# Side-chain swaps in an antibody Fv against a DUF3572 protein

The target is a DUF3572 domain-containing protein from Flavimaribacter sediminis.

Target sequence: MALCADILSWISANEEMMSRFWALSGLTPETLRDAAAQPGFAAGVFDFLANHEPTLLAYCEDRQISPQTIVNAWYSENGGPLPGANP

Starting Fv, with each chain numbered sequentially: VH: QVQLVESGGGVVQPGRSLRLSCAASGFTFSKYHMHWVRQAPGKGLEWVAIIWYDGSQKYYADSVKGRFTISRDNSKNTLHLQMNSLRAEDTAIYYCARAEGGIGILQHPWDMDVWGQGTTVTVSS VL: QSVLTQPPSVSEAPRQRVTISCSGSSSNSRHYVINWYQQFPGKAPKLLIYYDDERASGVSDRFSGSKSGTSASLAISGLQSEDEAYYYCAAIDPLRRSVVFGGGTKLTVL

Modelled complex:
């Protein structure tokens, strides 16, 4: 949960990432709190990063952490590897 | 064999109503947000409306607000567009389109990945 | 009341690269995401690129999308005759729950 909260904080500080998050999730500021209480919310937040390499690398560079840390969290929540050679 | 088939198009006079239907097959319809998009003859695409997978949320382009109503029947795998107070500028091919579905919070409501072949609506006197 | 501007047509020789632009005249592009659609005459549109730069399933890596500040671009490399079609950008405002299409660009492969 601490990692999930930091990712959300990072998304909210970047208008481009924020717009992408709203578009992918279908959420708005009004619905986010209720969604955050749902099972699988953290998995979705990790998936937002893990399924888009430019976003993943940008977050990891800004936070000075290994992308493997995010991939491991994503795998732990979703049970699968990152998307393959298509993008 | 994911498929969307529109029906209910025709020729109507201005001010009249028409109801379009879209029959879905080959996927779990109730898991997917759905759109209507139209294209006037020789013109570009114009988004019309979206409905959430469960029918709970509906949004419209300004050009059709108050005149058109999107709806769905998940028990019959059908999407509908009720078009009232039709105008000449509503003349178009009307497509239904499926948004990519997601599990959990990533519902992907805006990426229209499957389209029907359209049904033609002509509004003329 | 957003307007998306695309060139009405572009053309380029086979095996070359072409770029199709898409720009909004009255919107802040930081709040929008861009999808791209391909349409052959008499056919339904097909999703190519969603959310600025993600290729849809089954779309060749010759197609790529990008967005920078106030504009978006679709690039097609290694042009083939079967790439001749109309190409539409669509701007999504996820907070206003709306989509606006550009006017479309006809691609001709010479």
């Amino acid at each position: 949960m601490a990692l999930c909260a930091d990712i959300l904080s990072w998304i909210s500080a970047n208008e481009e990432m924020m717009s992408r998050f709203w578009a992918l999730s279908g959420l708005t500021p009004e619905t986010l709190r209720d969604a955050a209480a749902q099972p699988g919310f953290a998995a979705g937040v990790f998936d937002f990063l893990a399924n888009h390499e430019p976003t993943l690398l940008a977050y990891c560079e800004d936070r000075q952490i290994s992308p493997q840390t995010i991939v491991n969290a994503w795998y732990s929540e979703n049970g699968g590897p990152l998307p393959g050679a298509n993008p | 064999q994911v498929q969307l088939v529109e029906s209910g198009g025709g020729v109507v006079q201005p001010g009249r109503s028409l109801r379009l239907s879209c029959a879905a097959s080959g996927f779990t319809f109730s898991k997917y947000h759905m759109h209507w998009v139209r294209q006037a003859p020789g013109k570009g695409l114009e988004w019309v409306a979206i409905i959430w997978y469960d029918g709970s949320q509906k949004y419209y382009a300004d050009s059709v607000k108050g005149r058109f109503t999107i709806s769905r029947d998940n028990s019959k795998n059908t999407l509908h567009l009720q078009m009232n107070s039709l105008r000449a500028e509503d003349t178009a091919i009307y497509y239904c389109a499926r948004a990519e579905g997601g599990i959990g919070i990533l519902q992907h409501p805006w990426d229209m990945d499957v389209w029907g072949q359209g049904t033609t609506v002509t509004v003329s006197s | 009341q957003s307007v998306l501007t695309q060139p009405p047509s572009v053309s380029e020789a086979p095996r070359q690269r072409v770029t199709i632009s898409c720009s909004g005249s009255s919107s802040n592009s930081r709040h929008y995401v861009i999808n791209w659609y391909q349409q052959f005459p008499g056919k339904a549109p097909k999703l190519l690129i969603y959310y600025d730069d993600e290729r849809a399933s089954g779309v060749s890596d010759r197609f790529s999308g990008s967005k920078s500040g106030t504009s978006a671009s679709l690039a097609i490399s290694g042009l083939q005759s079967e790439d001749e079609a109309y190409y539409y950008c669509a701007a999504i405002d996820p907070l206003r729950r709306s989509v606006v299409f550009g006017g479309g660009t006809k691609l001709t492969v010479l």

All structures and binding effects described here come from calculation, and none has been measured.

## Round 1: H:E100A

The swap H:E100A in CDR-H3 lowers predicted affinity (H: and L: mark the binder's heavy and light chains, and target residues have no prefix). The glutamate has no stable contact with the target, yet the alanine variant cannot be placed with confidence. The contacts do not explain this loss, and the starting design remains the template, the best design so far.

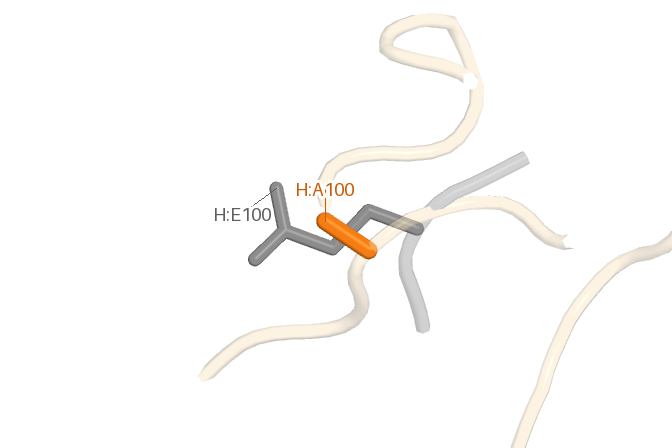
The site of H:E100A, with the old side chain gray and the new one orange; target residues, blue in the close-ups, are too distant to appear here. Here and below, any dashes link polar atoms that lie close in one sampled model; a bond that most other predictions lack is treated as absent in the text.

## Round 2: H:Q107E

H:Q107E, also in CDR-H3, is disfavored by the calculation. H:Q107 forms a main-chain hydrogen bond with the backbone of L24. Glutamate could make the same bond, so the variant's uncertain binding mode may instead reflect the added negative charge.

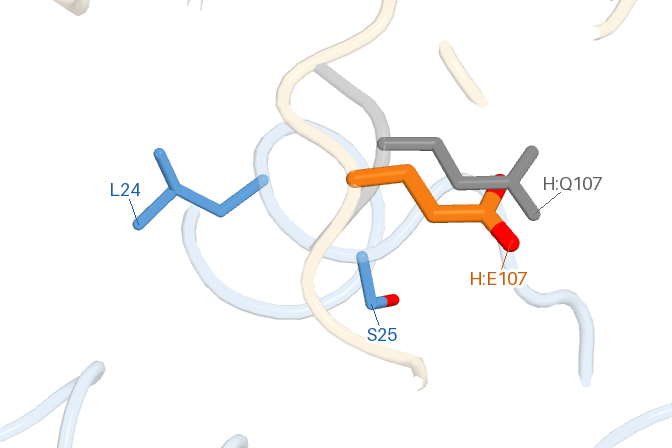
H:Q107E beside target residues L24 and S25.

## Round 3: L:Y51F

With L:Y51F in CDR-L2, predicted binding is sharply reduced. The tyrosine rests against A23 and L24, and its backbone hydrogen-bonds to R20. Phenylalanine lacks only the hydroxyl, but no reliable complex emerges. Since the bond to R20 does not use that hydroxyl, the contacts offer no clear reason for so large a drop.

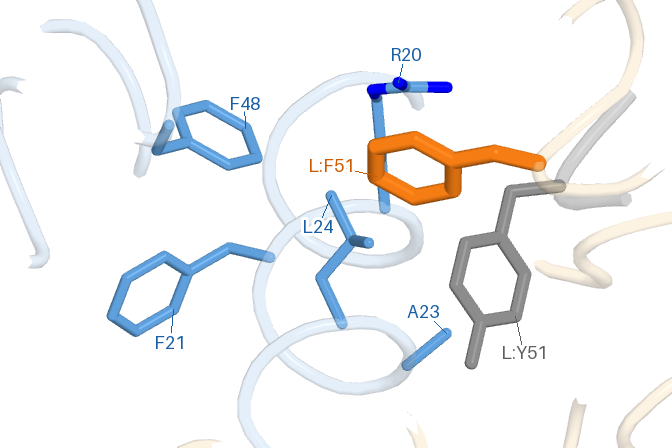
L:Y51F overlaid on the template's pose, near R20, F21, A23, L24 and F48.

## Round 4: H:W110M

The CDR-H3 swap H:W110M is far inferior by the score. Tryptophan covers A23 on a target helix, whereas the methionine variant finds no dependable position. A broad, rigid ring may cover a small alanine better than a slender, flexible chain can.

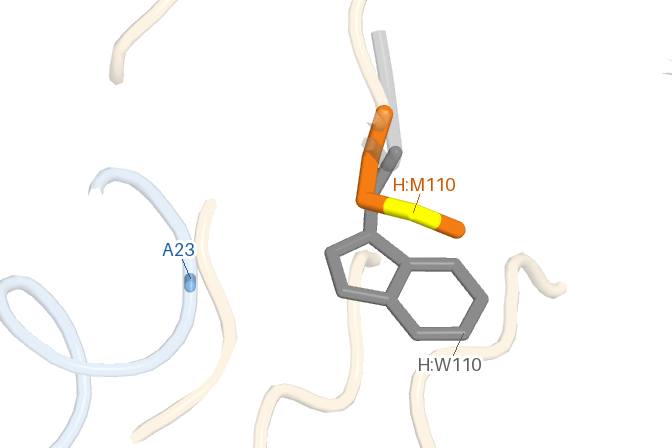
H:W110M next to target residue A23.

## Round 5: L:P94A + L:L95S + L:R97Q

Predicted affinity is much lower after L:P94A + L:L95S + L:R97Q in CDR-L3. In the template, L:P94 lies against W22 and A23, L:L95 touches W22, T28 and P29, and L:R97 hydrogen-bonds to the backbone of G26. All three side chains shrink, and the binding mode becomes uncertain. Lost nonpolar contact around W22 is a plausible cause, but this round cannot separate the swaps.

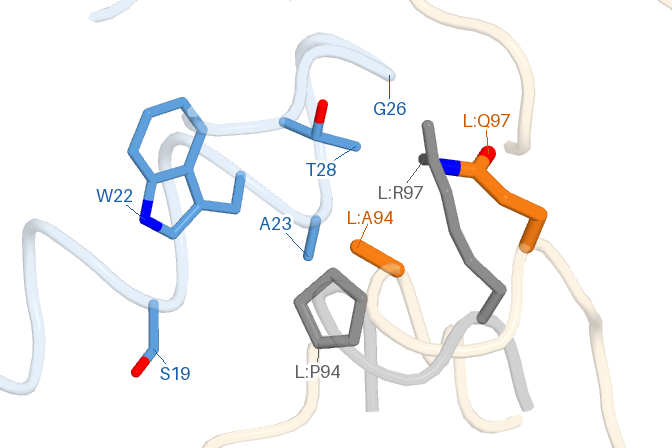
L:P94A and L:R97Q with S19, W22, A23, G26 and T28.

## Round 6: H:W110I + L:Y32A + L:Y51L

The calculation strongly disfavors H:W110I + L:Y32A + L:Y51L. Aromatic rings disappear from three loops: H:W110 over A23, L:Y51 against A23 and L24, and L:Y32 of CDR-L1, which only grazes S19. The variant has no trustworthy placement, so we cannot see what the replacements do or tell which matters most.

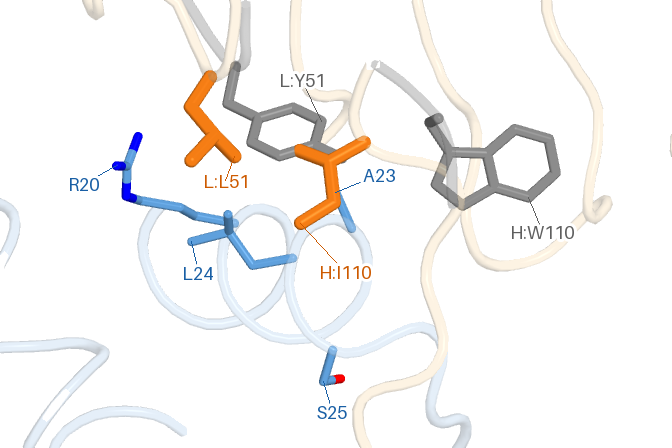
L:Y51L and H:W110I superimposed on the template's pose, with R20, A23, L24 and S25.

## Round 7: L:R97W

L:R97W in CDR-L3 greatly reduces predicted binding. Arginine reaches the backbone of G26, in a target loop, with a hydrogen bond, while the tryptophan variant gives no convincing complex. A long, flexible donor probably suits this exposed backbone better than a bulky ring with little freedom to aim its NH group.

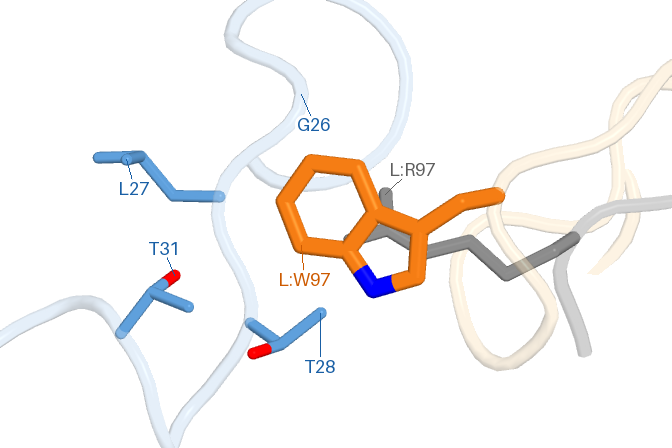
L:R97W near G26, L27, T28 and T31.

## Round 8: L:R30S + L:P94V + L:L95P

By the score, L:R30S + L:P94V + L:L95P is markedly inferior to the template. The backbone of L:R30 in CDR-L1 bonds to S19, and L:P94 and L:L95 both lean on W22. The new contacts cannot be read reliably. Moving a proline one place along could reshape CDR-L3, although no swap is tested alone here.

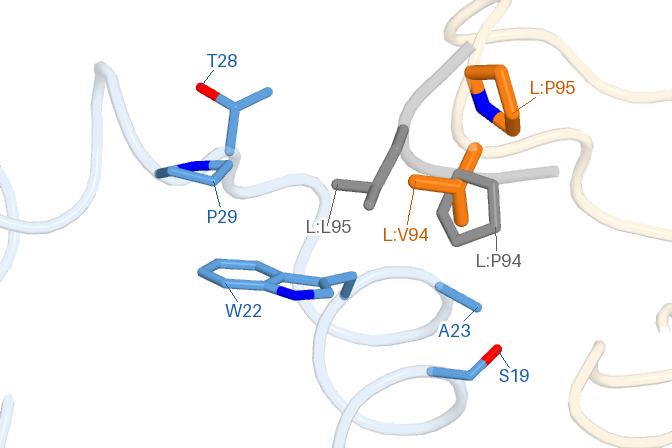
L:P94V and L:L95P with S19, W22, A23, T28 and P29.

## Round 9: L:L95S

On its own, L:L95S gives a much lower predicted affinity. Leucine offers a nonpolar surface to W22, T28 and P29, and with a small, polar serine the Fv no longer settles into a clear pose. That packing therefore seems important. This swap could account for the loss in round 5, though its partners there may also be harmful.

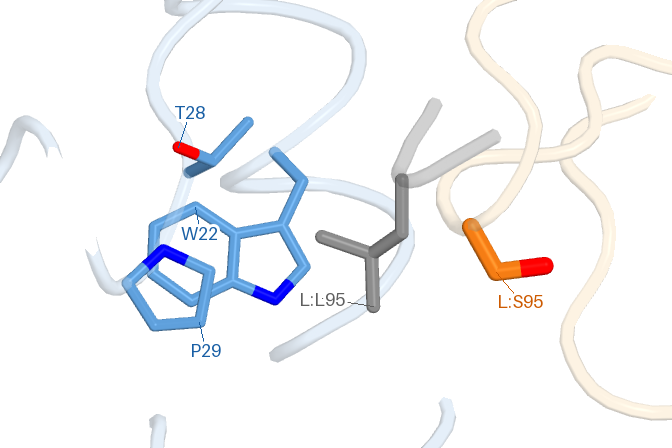
L:L95S laid over the template's pose, beside W22, T28 and P29.

## Round 10: H:E100A + H:I103R + L:E54F

Predicted binding is improved by H:E100A + H:I103R + L:E54F, and all three swaps enter the template. In CDR-H3, H:I103 has no lasting contact, but arginine there forms a salt bridge with D47, lies against N78 and L82, and hydrogen-bonds to the backbone of G80. In CDR-L2, L:E54F gives up a salt bridge with R20, keeps contact with H52 and adds N51. L:V33 also gains contact with R20.

Position H:100 still makes no steady contact. Because H:E100A alone is disfavored, the gain probably comes from the new charge pair, the aromatic packing or both.

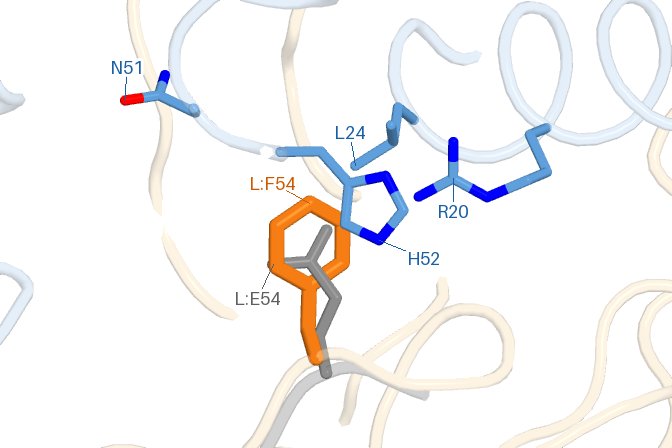
L:E54F among target residues R20, L24, N51 and H52.

## Round 11: L:V33I

Against the new template, L:V33I in CDR-L1 is heavily disfavored by the calculation. Valine fits against R20 and A23, about a helical turn apart. Isoleucine is only one carbon larger, yet it leaves the complex poorly defined, which suggests there is little spare room.

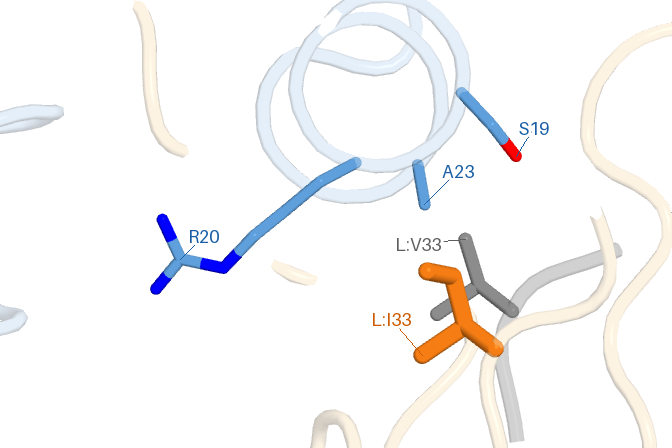
L:V33I facing S19, R20 and A23.

## Round 12: L:Y51V

L:Y51V makes predicted affinity much higher and is carried into the template. Just before the swap, this CDR-L2 tyrosine contacts A23 and L24. Valine instead sits against R20 and L24, and its backbone restores the hydrogen bond to R20 seen in the starting design. The gain comes despite lost packing between H:H108 and L24, L:H31 and E15, and L:L95 and P29.

A compact, beta-branched side chain may let the loop sit better against the helix. Hydrophobicity alone seems insufficient, given the losses with phenylalanine and leucine. Both of those variants use the starting template, however, and leucine comes with other swaps, so context may matter too.

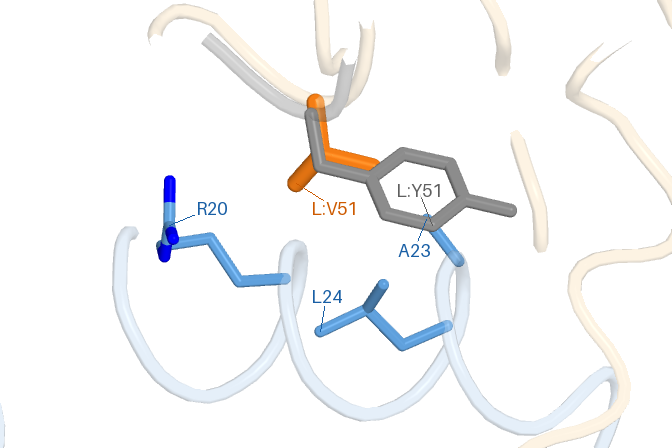
L:Y51V with R20, A23 and L24.

## Round 13: H:I105A

The CDR-H3 variant H:I105A is far inferior by the score. Isoleucine nestles among F21, L27, F41 and G44, while alanine reaches only F41. Contacts appear elsewhere, from H:L106 to G44 and from L:Y50 and L:F54 to L24, but they apparently cannot make up for an underfilled hydrophobic pocket.

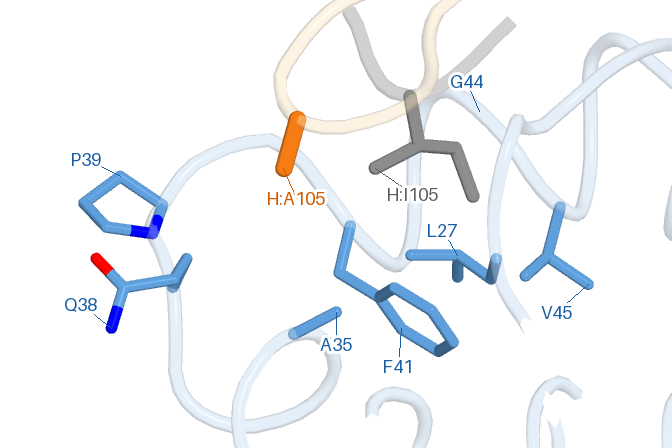
H:I105A and its surroundings, including L27, F41, G44 and V45.

## Round 14: H:L106S

At the next position, H:L106S reduces predicted binding steeply. Leucine presses against L24, S25, D47 and F48, whereas serine merely brushes L24, S25, G44 and D47. The salt bridge from L:D52 to R20 and the bond from L:R97 to G26 also vanish, although L:H31 gains contact with E15, L:F54 with L24 and L:L95 with P29. The leucine's nonpolar bulk may help seat the wider interface.

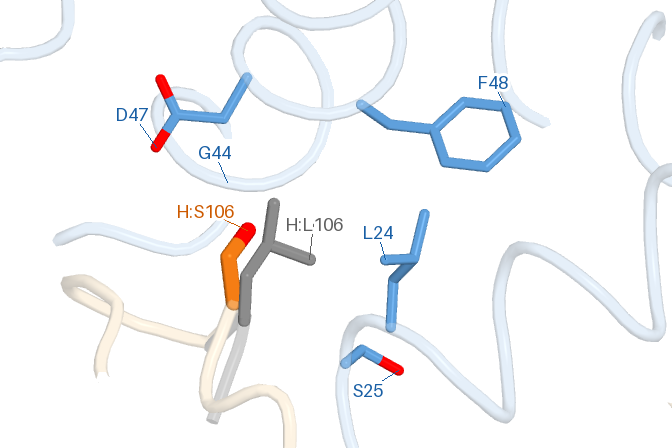
H:L106S amid L24, S25, G44, D47 and F48.

## Round 15: L:V33D

Predicted affinity is far lower with L:V33D. In this template the valine touches S19, R20 and A23, and the aspartate variant has no reliable pose. Pairing an acid with R20 might look attractive, but burying a carboxylate beside A23 probably costs more in lost hydration than it returns.

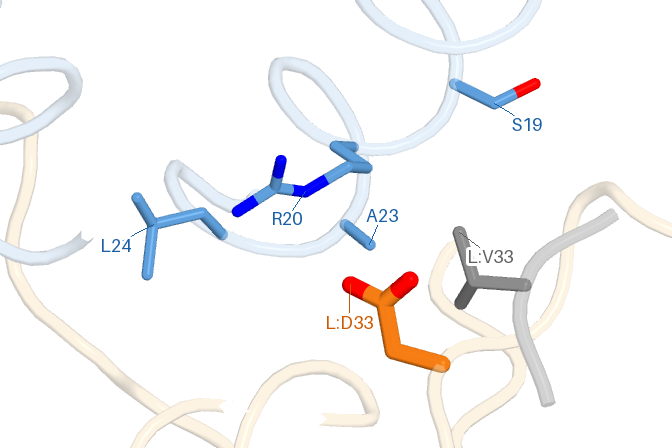
L:V33D near S19, R20, A23 and L24.

## Round 16: L:V33R + L:D53W + L:F54S

The combination L:V33R + L:D53W + L:F54S is strongly disfavored by the calculation. It replaces the valine beside R20 with a large positive residue, removes the aspartate that pairs with R20 and hydrogen-bonds to H52, and takes away the ring resting on H52. Any of these could hurt, and the resulting complex is too uncertain to show which does.

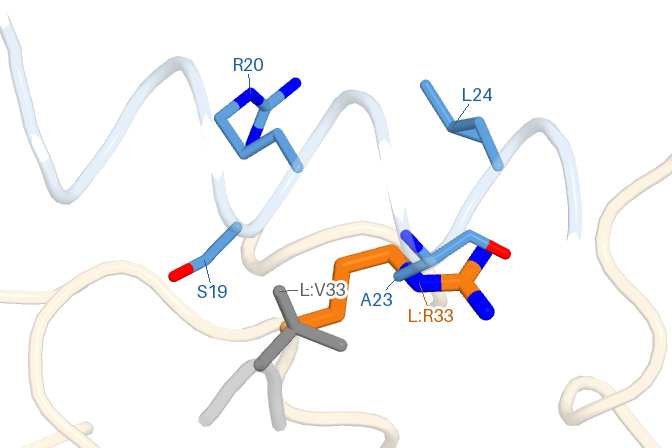
L:V33R placed on the template's pose, with S19, R20, A23 and L24.

## What this target wants from a binder

The best design is the template from round 12, carrying H:E100A + H:I103R + L:Y51V + L:E54F. Its predicted affinity is much higher than that of the starting Fv, and its interface is modelled with confidence.

Final sequences: VH: QVQLVESGGGVVQPGRSLRLSCAASGFTFSKYHMHWVRQAPGKGLEWVAIIWYDGSQKYYADSVKGRFTISRDNSKNTLHLQMNSLRAEDTAIYYCARAAGGRGILQHPWDMDVWGQGTTVTVSS VL: QSVLTQPPSVSEAPRQRVTISCSGSSSNSRHYVINWYQQFPGKAPKLLIYVDDFRASGVSDRFSGSKSGTSASLAISGLQSEDEAYYYCAAIDPLRRSVVFGGGTKLTVL

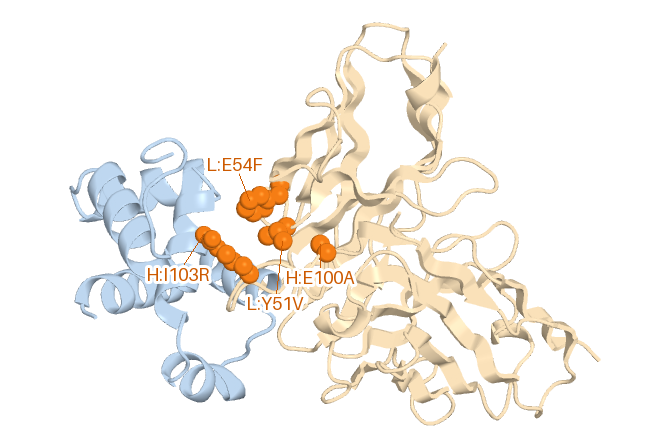
The final complex, with the target pale blue, the binder pale orange and the side chains that differ from the start as orange spheres.

The predictions favor a hydrophobic center built from CDR-H3: isoleucine at H:105 among F21, L27 and F41, leucine at H:106 against L24 and F48, and tryptophan at H:110 over A23. Alongside them, the backbones of H:Q107 and H:H108 bond to L24. CDR-L3 extends this surface with L:P94 and L:L95 against W22, and with a flexible hydrogen-bond donor at L:97 for the G26 backbone. Along the helix carrying R20, compact valines are preferred at L:33 and L:51.

Around this center, the favored design pairs opposite charges, H:R103 with D47, L:R30 with E15, and L:D52 and L:D53 with R20, and it rests L:F54 on H52. These residues are supported as parts of the whole, since none is tested singly.

The calculations argue against shrinking the hydrophobic anchors or making them polar, adding bulk or charge at L:33, and placing glutamate at H:107, phenylalanine at L:51 or tryptophan at L:97. They also suggest keeping a position open after one disfavored swap, as another shape in a later template may fit much better.